The target is a bacterial DUF4440 domain-containing protein.

Target sequence: MSLTDAEMATLESLEESLWKSETRFDLAHQEKVFAPDFFEFGRSGRKYTRDQLVKAERQPIKAKLPLQDFKIHPLDSKNVLITYISEVLYEELERANRCSVWSLTPDGWQLRFHQGTPIP

Starting minibinder: SLVFEVEPGKVYRREYLELRLEVEVIDGEVVIKVLNEPEAAYKIEGEVVEEDGKRKAKVRAYLEDAI

Computed backbone of the complex, before any changes:
Amino acid sequence: MSLTDAEMATLESLEESLWKSETRFDLAHQEKVFAPDFFEFGRSGRKYTRDQLVKAERQPIKAKLPLQDFKIHPLDSKNVLITYISEVLYEELERANRCSVWSLTPDGWQLRFHQGTPIP
Amino acid sequence: SLVFEVEPGKVYRREYLELRLEVEVIDGEVVIKVLNEPEAAYKIEGEVVEEDGKRKAKVRAYLEDAI
């Protein structure tokens, strides 16, 4: 499988939209971007559902953009693994290895899975 | 968010998201007790607000552990 430059730019923009408060917490954007069966393993190892993410209160996101070490790893013609390093100011500045699985649907690319693992 | 009218000295029980909460206003501040332990890690904040001439508690729940 080969992705065009435009497809790669679209995927990078979609991943970065998760790190901008105005898109991450926008209802229409959430409905489009999160796959119906999306789930996440959080930084503590807890599991989170799509419903929990959509219903959570809007909050500022203090993440460094563009995403560092951003890579797209095609899995097959409709599925990609995205990896990068996040740098986010929570109570303290935290770097983490991140991965996302995106699937191409008739409605566009949708996020199927996300996990962040803090880097000590 | 969860918003509801409050009176001094009264304790309120509310279900919000998967949380079971006990809410009281003490000295002008919202005091929240979580009565259960959901699997999701929520950060919970409350504040007193005035809306339509009524004193209300506003409760917000955030997910910091997830994106």
């Amino acid at each position: 499988m080969s992705l065009t430059d435009a497809e790669m730019a679209t995927l990078e923009s979609l991943e970065e939209s998760l790190w901008k408060s105005e898109t991450r917490f926008d209802l229409a954007h959430q409905e489009k971007v999160f796959a119906p069966d999306f789930f996440e393993f959080g930084r503590s190892g807890r599991k989170y559902t799509r419903d929990q993410l959509v219903k959570a209160e809007r909050q500022p996101i203090k993440a460094k953009l563009p995403l560092q070490d951003f890579k797209i790893h095609p899995l097959d013609s409709k599925n990609v693994l995205i990896t990068y390093i996040s740098e986010v100011l929570y109570e303290e500045l935290e770097r983490a290895n991140r991965c996302s699985v995106w699937s191409l649907t008739p409605d566009g690319w949708q996020l199927r899975f996300h996990q962040g693992t803090p880097i000590p | 968010s969860l918003v509801f009218e409050v009176e001094p000295g009264k304790v309120y029980r509310r279900e919000y998201l998967e949380l079971r909460l006990e809410v009281e206003v003490i000295d002008g501040e919202v005091v929240i007790k979580v009565l259960n332990e959901p699997e999701a890690a929520y950060k919970i904040e409350g504040e007193v607000v005035e809306e339509d001439g009524k004193r209300k508690a506003k409760v917000r729940a955030y997910l910091e552990d997830a994106i």

No binding was measured; every structure and outcome here is a computed prediction.

The binder's last residue, Ile67, packs against the target's Leu18, Trp19, Glu40, Leu53 and His114. Does the mutation I67R improve binding?

Prediction: No, it is a large regression, with no reliable bound arrangement. This largely hydrophobic pocket probably cannot accommodate a long, charged side chain.

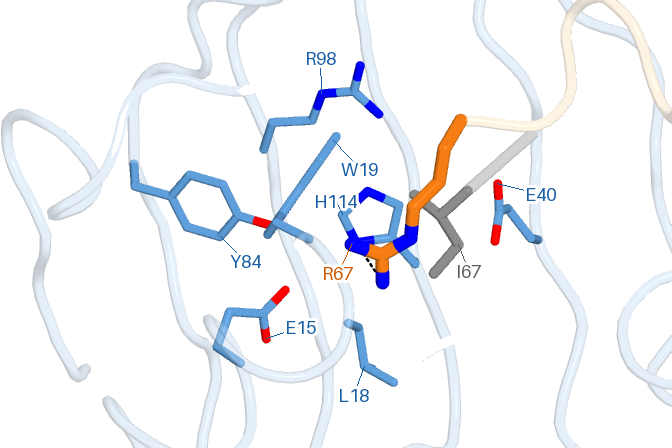
I67R near target Leu18, Trp19 and Glu40, with the old side chain gray, the new one orange and target residues blue. Here and below, any dashes link polar atoms that lie close in one sampled model; the description keeps to bonds found in a majority of the models.

The binder's Ala66 rests against target Tyr48. If you tried A66Y, what would you anticipate?

Prediction: A decline. Tyrosine reaches target Gln59, Ile61, Val88 and Tyr90 instead, while binder Asp65 loses its backbone pairing with target Arg43. The ring probably displaces the binder's tail.

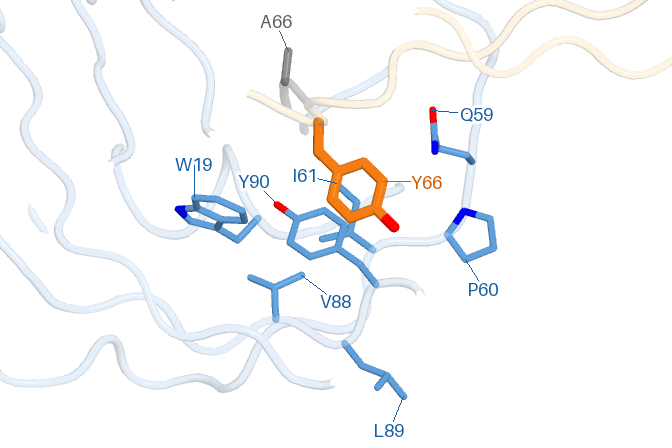
A66Y near target Gln59, Ile61, Val88 and Tyr90.

Leu63, in the binder's last strand, contacts target Tyr48, Gln52, Leu53 and Ala56. Should L63M be avoided?

Prediction: Not necessarily; it is about neutral. Methionine, also flexible and hydrophobic, keeps that packing except with Leu53, and its backbone bonds to target Gln59. The starting design stays.

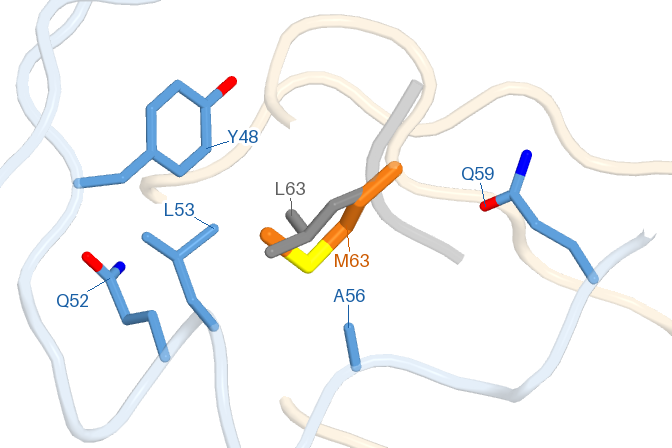
L63M beside target Tyr48, Gln52, Leu53 and Ala56.

The binder's Ala61 forms a backbone hydrogen bond with target Glu57. How does A61S look for binding?

Prediction: Poor; binding deteriorates. Serine only grazes Glu57, and binder Leu63 loses target Leu53, suggesting that the strand sits differently.

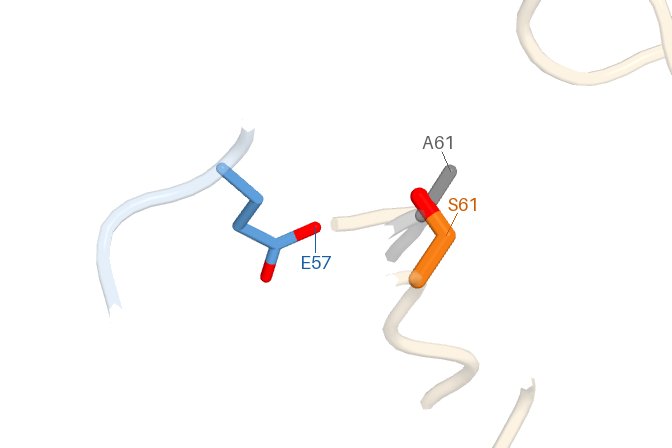
A61S beside target Glu57.

Binder Tyr42 brushes target Gln52, and Ile67 fills the pocket by target Trp19. If Y42S and I67N were the only differences from the best design so far, would binding stay the same?

Prediction: No, it would decrease. The binder shifts, and Ser42 has no lasting contact. Asn67 touches Trp19 and hydrogen-bonds to target Leu18, Arg24 and Arg98, but gives up most of isoleucine's packing. That loss may matter, though either mutation could be responsible.

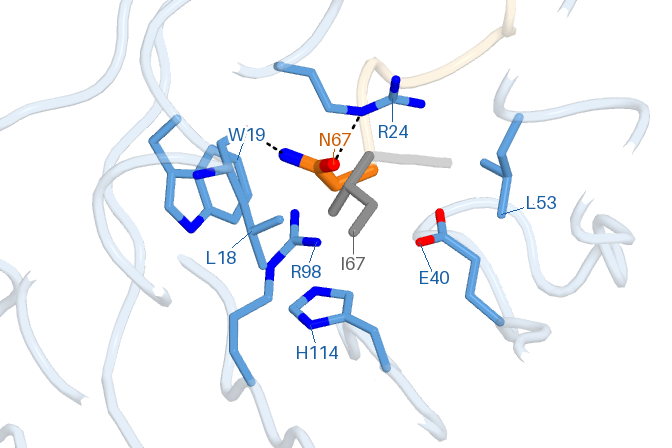
I67N among target Leu18, Trp19, Arg24 and Arg98.

Binder Glu18 hydrogen-bonds to target Gln52, and Asp65 to target Arg43, Ser44 and Tyr48. Does E18Q with D65L represent an improvement?

Prediction: No, a severe regression, leaving the binder's placement uncertain. Leucine cannot make aspartate's side-chain hydrogen bonds, a plausible cause, although the mutations are not separated.

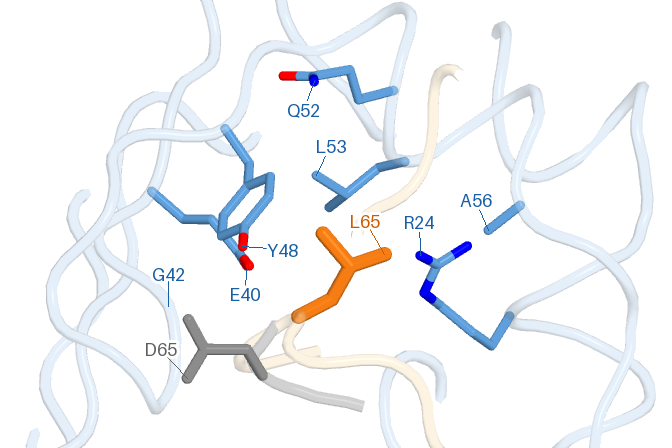
D65L near target Gly42 and Tyr48.

Binder Ala41 touches target Arg46 and bonds through its backbone to target Tyr48, which Ala66 also touches. What would you expect from A41D with A66S?

Prediction: A decline. Both new residues keep those contacts, but binder Leu63 loses target Leu53 and Ala61 loses its backbone pairing with target Glu57. Added polarity may suit this surface poorly.

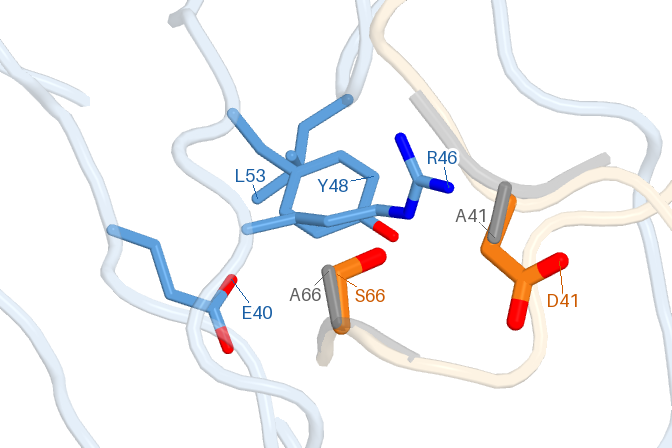
A41D and A66S near target Arg46 and Tyr48.

Binder Ala41 lies against target Arg46, and Arg60 forms a salt bridge with target Glu57. Should A41L with R60N be avoided?

Prediction: No, the pair boosts binding, and both mutations carry forward. Leu41 keeps alanine's contacts, Asn60 touches Glu57 without the salt bridge, and binder Tyr16 gains a hydrogen bond to Glu57. Leucine may cover Arg46's hydrocarbon stem better, but neither mutation can be credited alone.

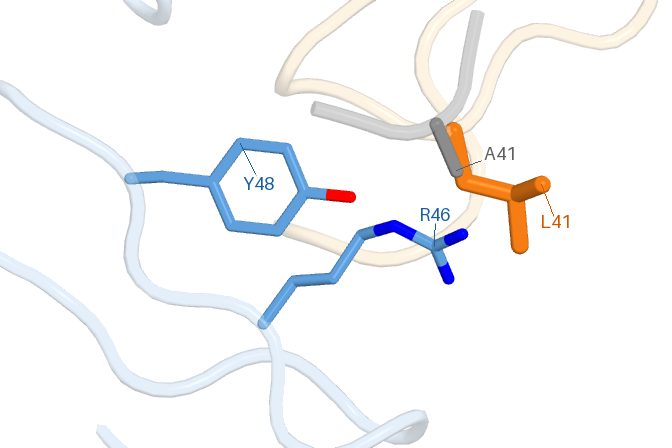
A41L beside target Arg46 and Tyr48.

Ala40, in a binder loop, packs against target Tyr48. How does A40D look?

Prediction: Very poor; binding deteriorates sharply. Asp40 trades that packing for a backbone hydrogen bond to target Arg46. A charged group is probably unwelcome against the aromatic ring.

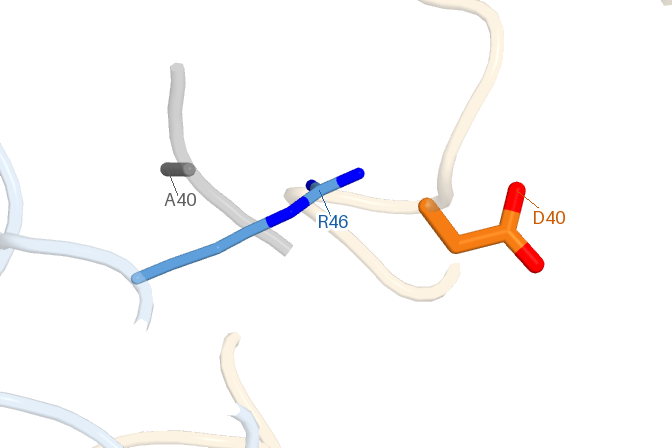
A40D near target Arg46.

Binder Asp65 nestles against target Gly42, Ser44 and Tyr48, hydrogen-bonding to Arg43, Ser44 and Tyr48. With D65Y as the only difference, would binding hold steady?

Prediction: No, it would fall greatly. Tyrosine keeps the backbone pairing with Arg43 and touches Arg43 and Ser44, but the side-chain hydrogen bonds vanish. The site appears to need a compact carboxylate.

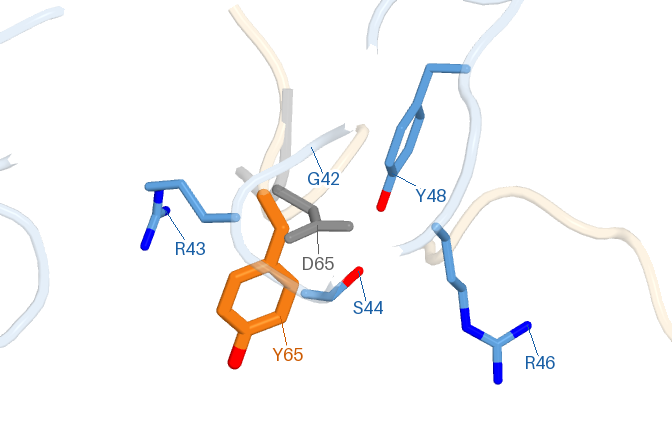
D65Y beside target Arg43, Ser44 and Tyr48.

The binder's loop residue Glu37 has no persistent contact with the target. Is E37V an improvement?

Prediction: Yes, and it joins the best design so far. Valine makes no steady contact either, though binder Ala66 now reaches target Leu53. The effect is presumably indirect; the contacts do not explain it well.

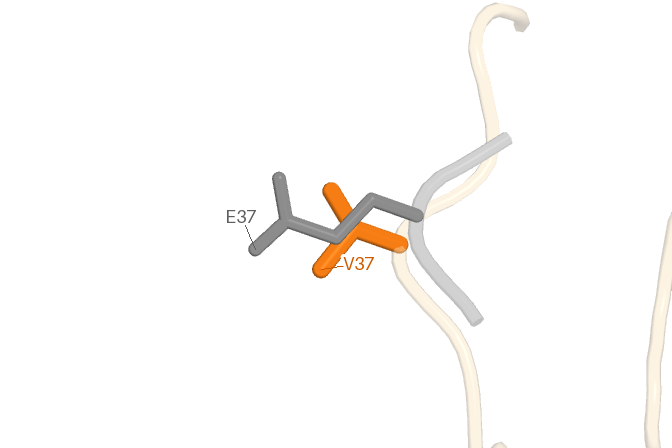
E37V, with no target residue close enough to be drawn.

Binder Val59 has no regular target partner, while Asp65 bonds to target Arg43, Ser44 and Tyr48. If you tried V59A with D65S, what would you anticipate?

Prediction: A steep decline, with no dependable docking. Serine is probably too short to replace the carboxylate, although shrinking Val59 might also disturb the binder's fold.

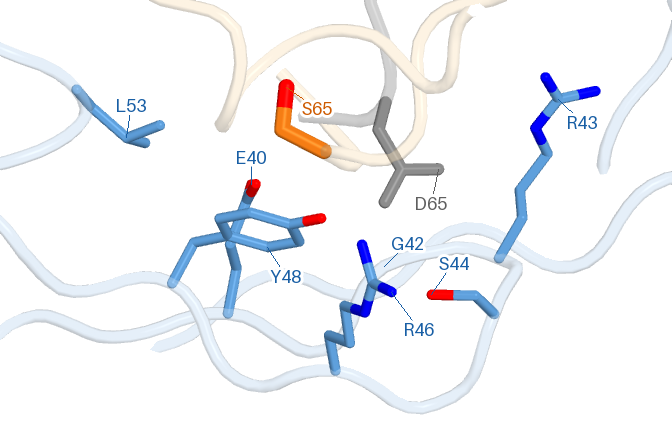
D65S near target Arg43, Ser44 and Tyr48.

Binder Ala61 still offers target Glu57 a backbone hydrogen bond. Should A61M be avoided?

Prediction: Yes, binding drops heavily. Methionine touches target Ala56 and pairs with Glu57's backbone, but binder Tyr16 loses its bond to Glu57. Since serine also fares worse, this position may tolerate little beyond alanine.

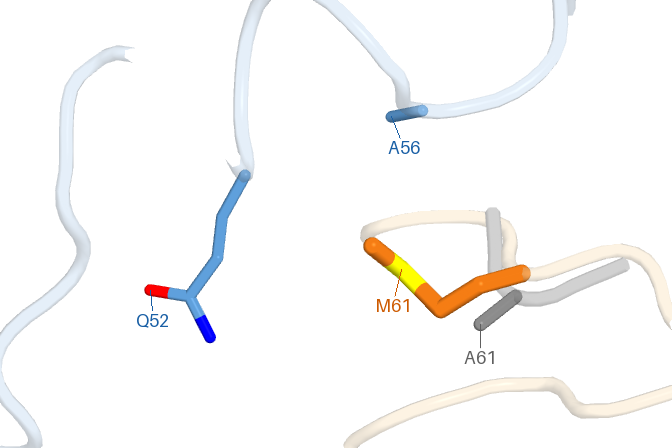
A61M near target Gln52 and Ala56.

Binder Leu41 lies on target Arg46, and Leu63 on target Tyr48 and Ala56. How does L41E with L63Q look?

Prediction: Poor; binding weakens. Glu41 gains a salt bridge to Arg46 and Gln63 a backbone bond to target Gln59, but Gln63 leaves Ala56 and binder Ala66 leaves target Leu53. Lost hydrophobic packing may outweigh the new bonds, though each mutation's share is unknown.

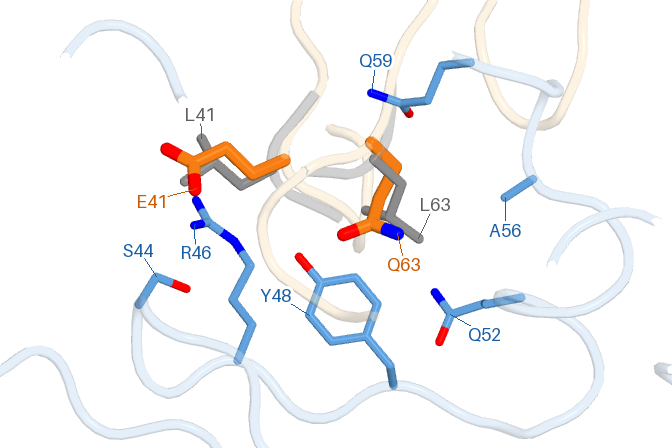
L41E and L63Q near target Arg46, Tyr48, Ala56 and Gln59.

Binder Ala66 now touches both Tyr48 and Leu53 of the target. If A66Y were the only change to the best design so far, would binding remain the same?

Prediction: No, it would decrease greatly. Tyrosine again reaches target Gln59, Ile61, Val88 and Tyr90, while binder Asp65 and Ile67 lose backbone bonds to target Arg43 and Arg24, respectively. The new packing seems to come at the expense of both neighbors.

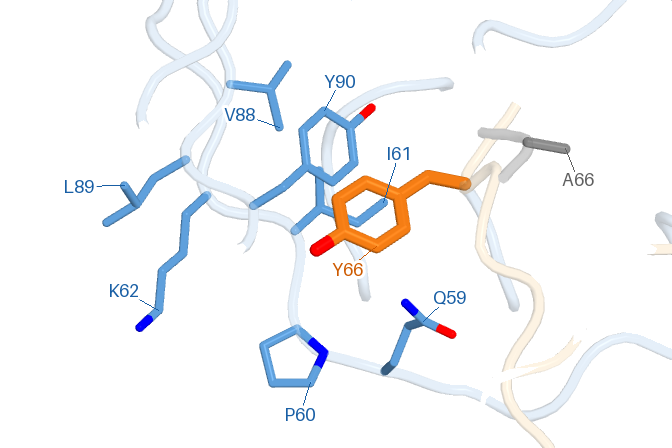
A66Y near target Gln59, Ile61, Val88 and Tyr90.

Binder Leu63 sits against target Tyr48 and Ala56. Does L63H improve binding?

Prediction: No, it is a large regression. Histidine keeps both contacts and adds a backbone bond to target Gln59, so the contacts offer no explanation. A rigid, polar ring may fit less well than leucine or methionine.

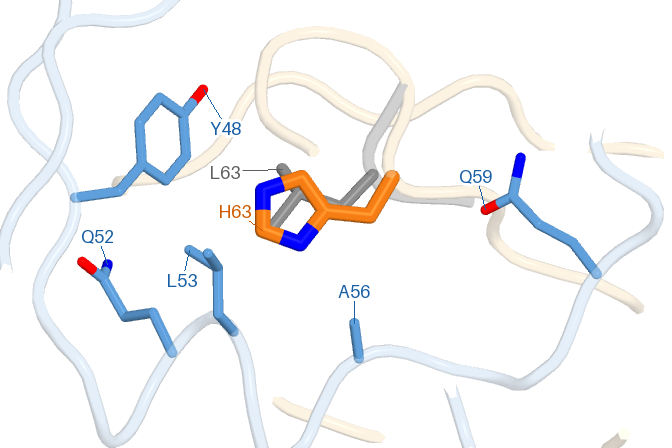
L63H beside target Tyr48, Ala56 and Gln59.

Leu17, in a binder loop, only skims target Lys55. What would you anticipate from L17N?

Prediction: An improvement, and the mutation is kept. Asparagine lightly touches target Lys55 and Glu57. Binder Glu18 gains a salt bridge to target Arg46 and Leu63 a backbone bond to Gln59, while Leu41 loses its bond to Tyr48. A polar residue may let the loop settle better at this charged edge.

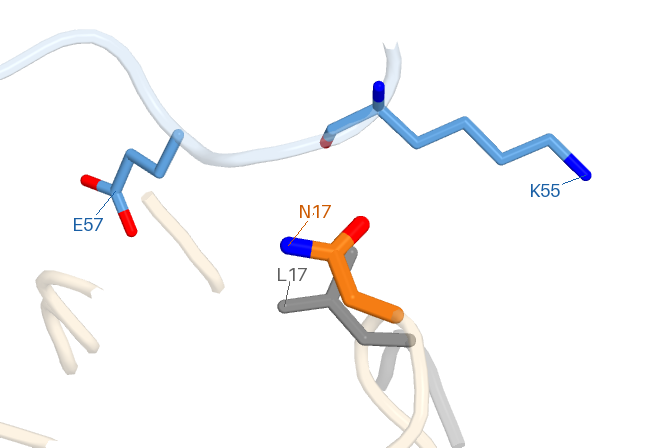
L17N near target Lys55 and Glu57.

The best design overall combines L17N, E37V, A41L and R60N, and is predicted to bind far better than the starting design.

Final sequence: SLVFEVEPGKVYRREYNELRLEVEVIDGEVVIKVLNVPEALYKIEGEVVEEDGKRKAKVNAYLEDAI

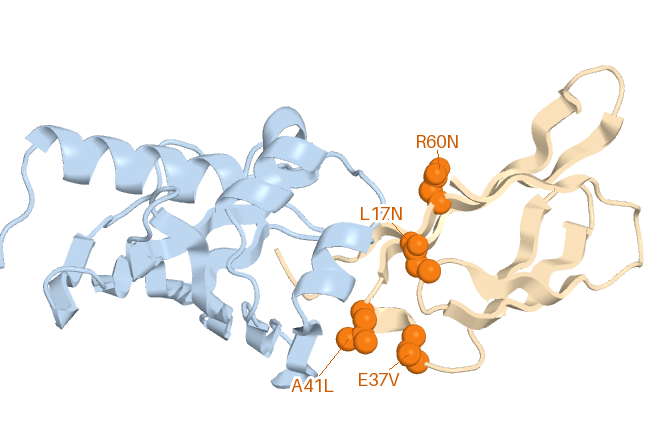
The final complex, with the target pale blue, the binder pale orange and the mutated side chains as orange spheres.

The predictions favor an interface carried by the binder's last strand and tail. Position 67 suits a hydrophobic residue such as isoleucine, in the pocket formed by target Leu18, Trp19 and Leu53. Position 65 calls for aspartate, bonding to target Arg43, Ser44 and Tyr48. Position 63 suits leucine or methionine against target Tyr48 and Ala56, and alanine is preferred at 40, 61 and 66.

Around this core, the models favor binder Asn17 and Val37, and Leu41 together with Asn60. Target Glu57 takes hydrogen bonds from binder Tyr16 and Asn60, and target Arg46 pairs with binder Glu18. The predictions argue against charge at 40 or 67, bulk at 61 or 66, polar side chains at 63, and replacing Asp65, even when a mutation adds contacts elsewhere.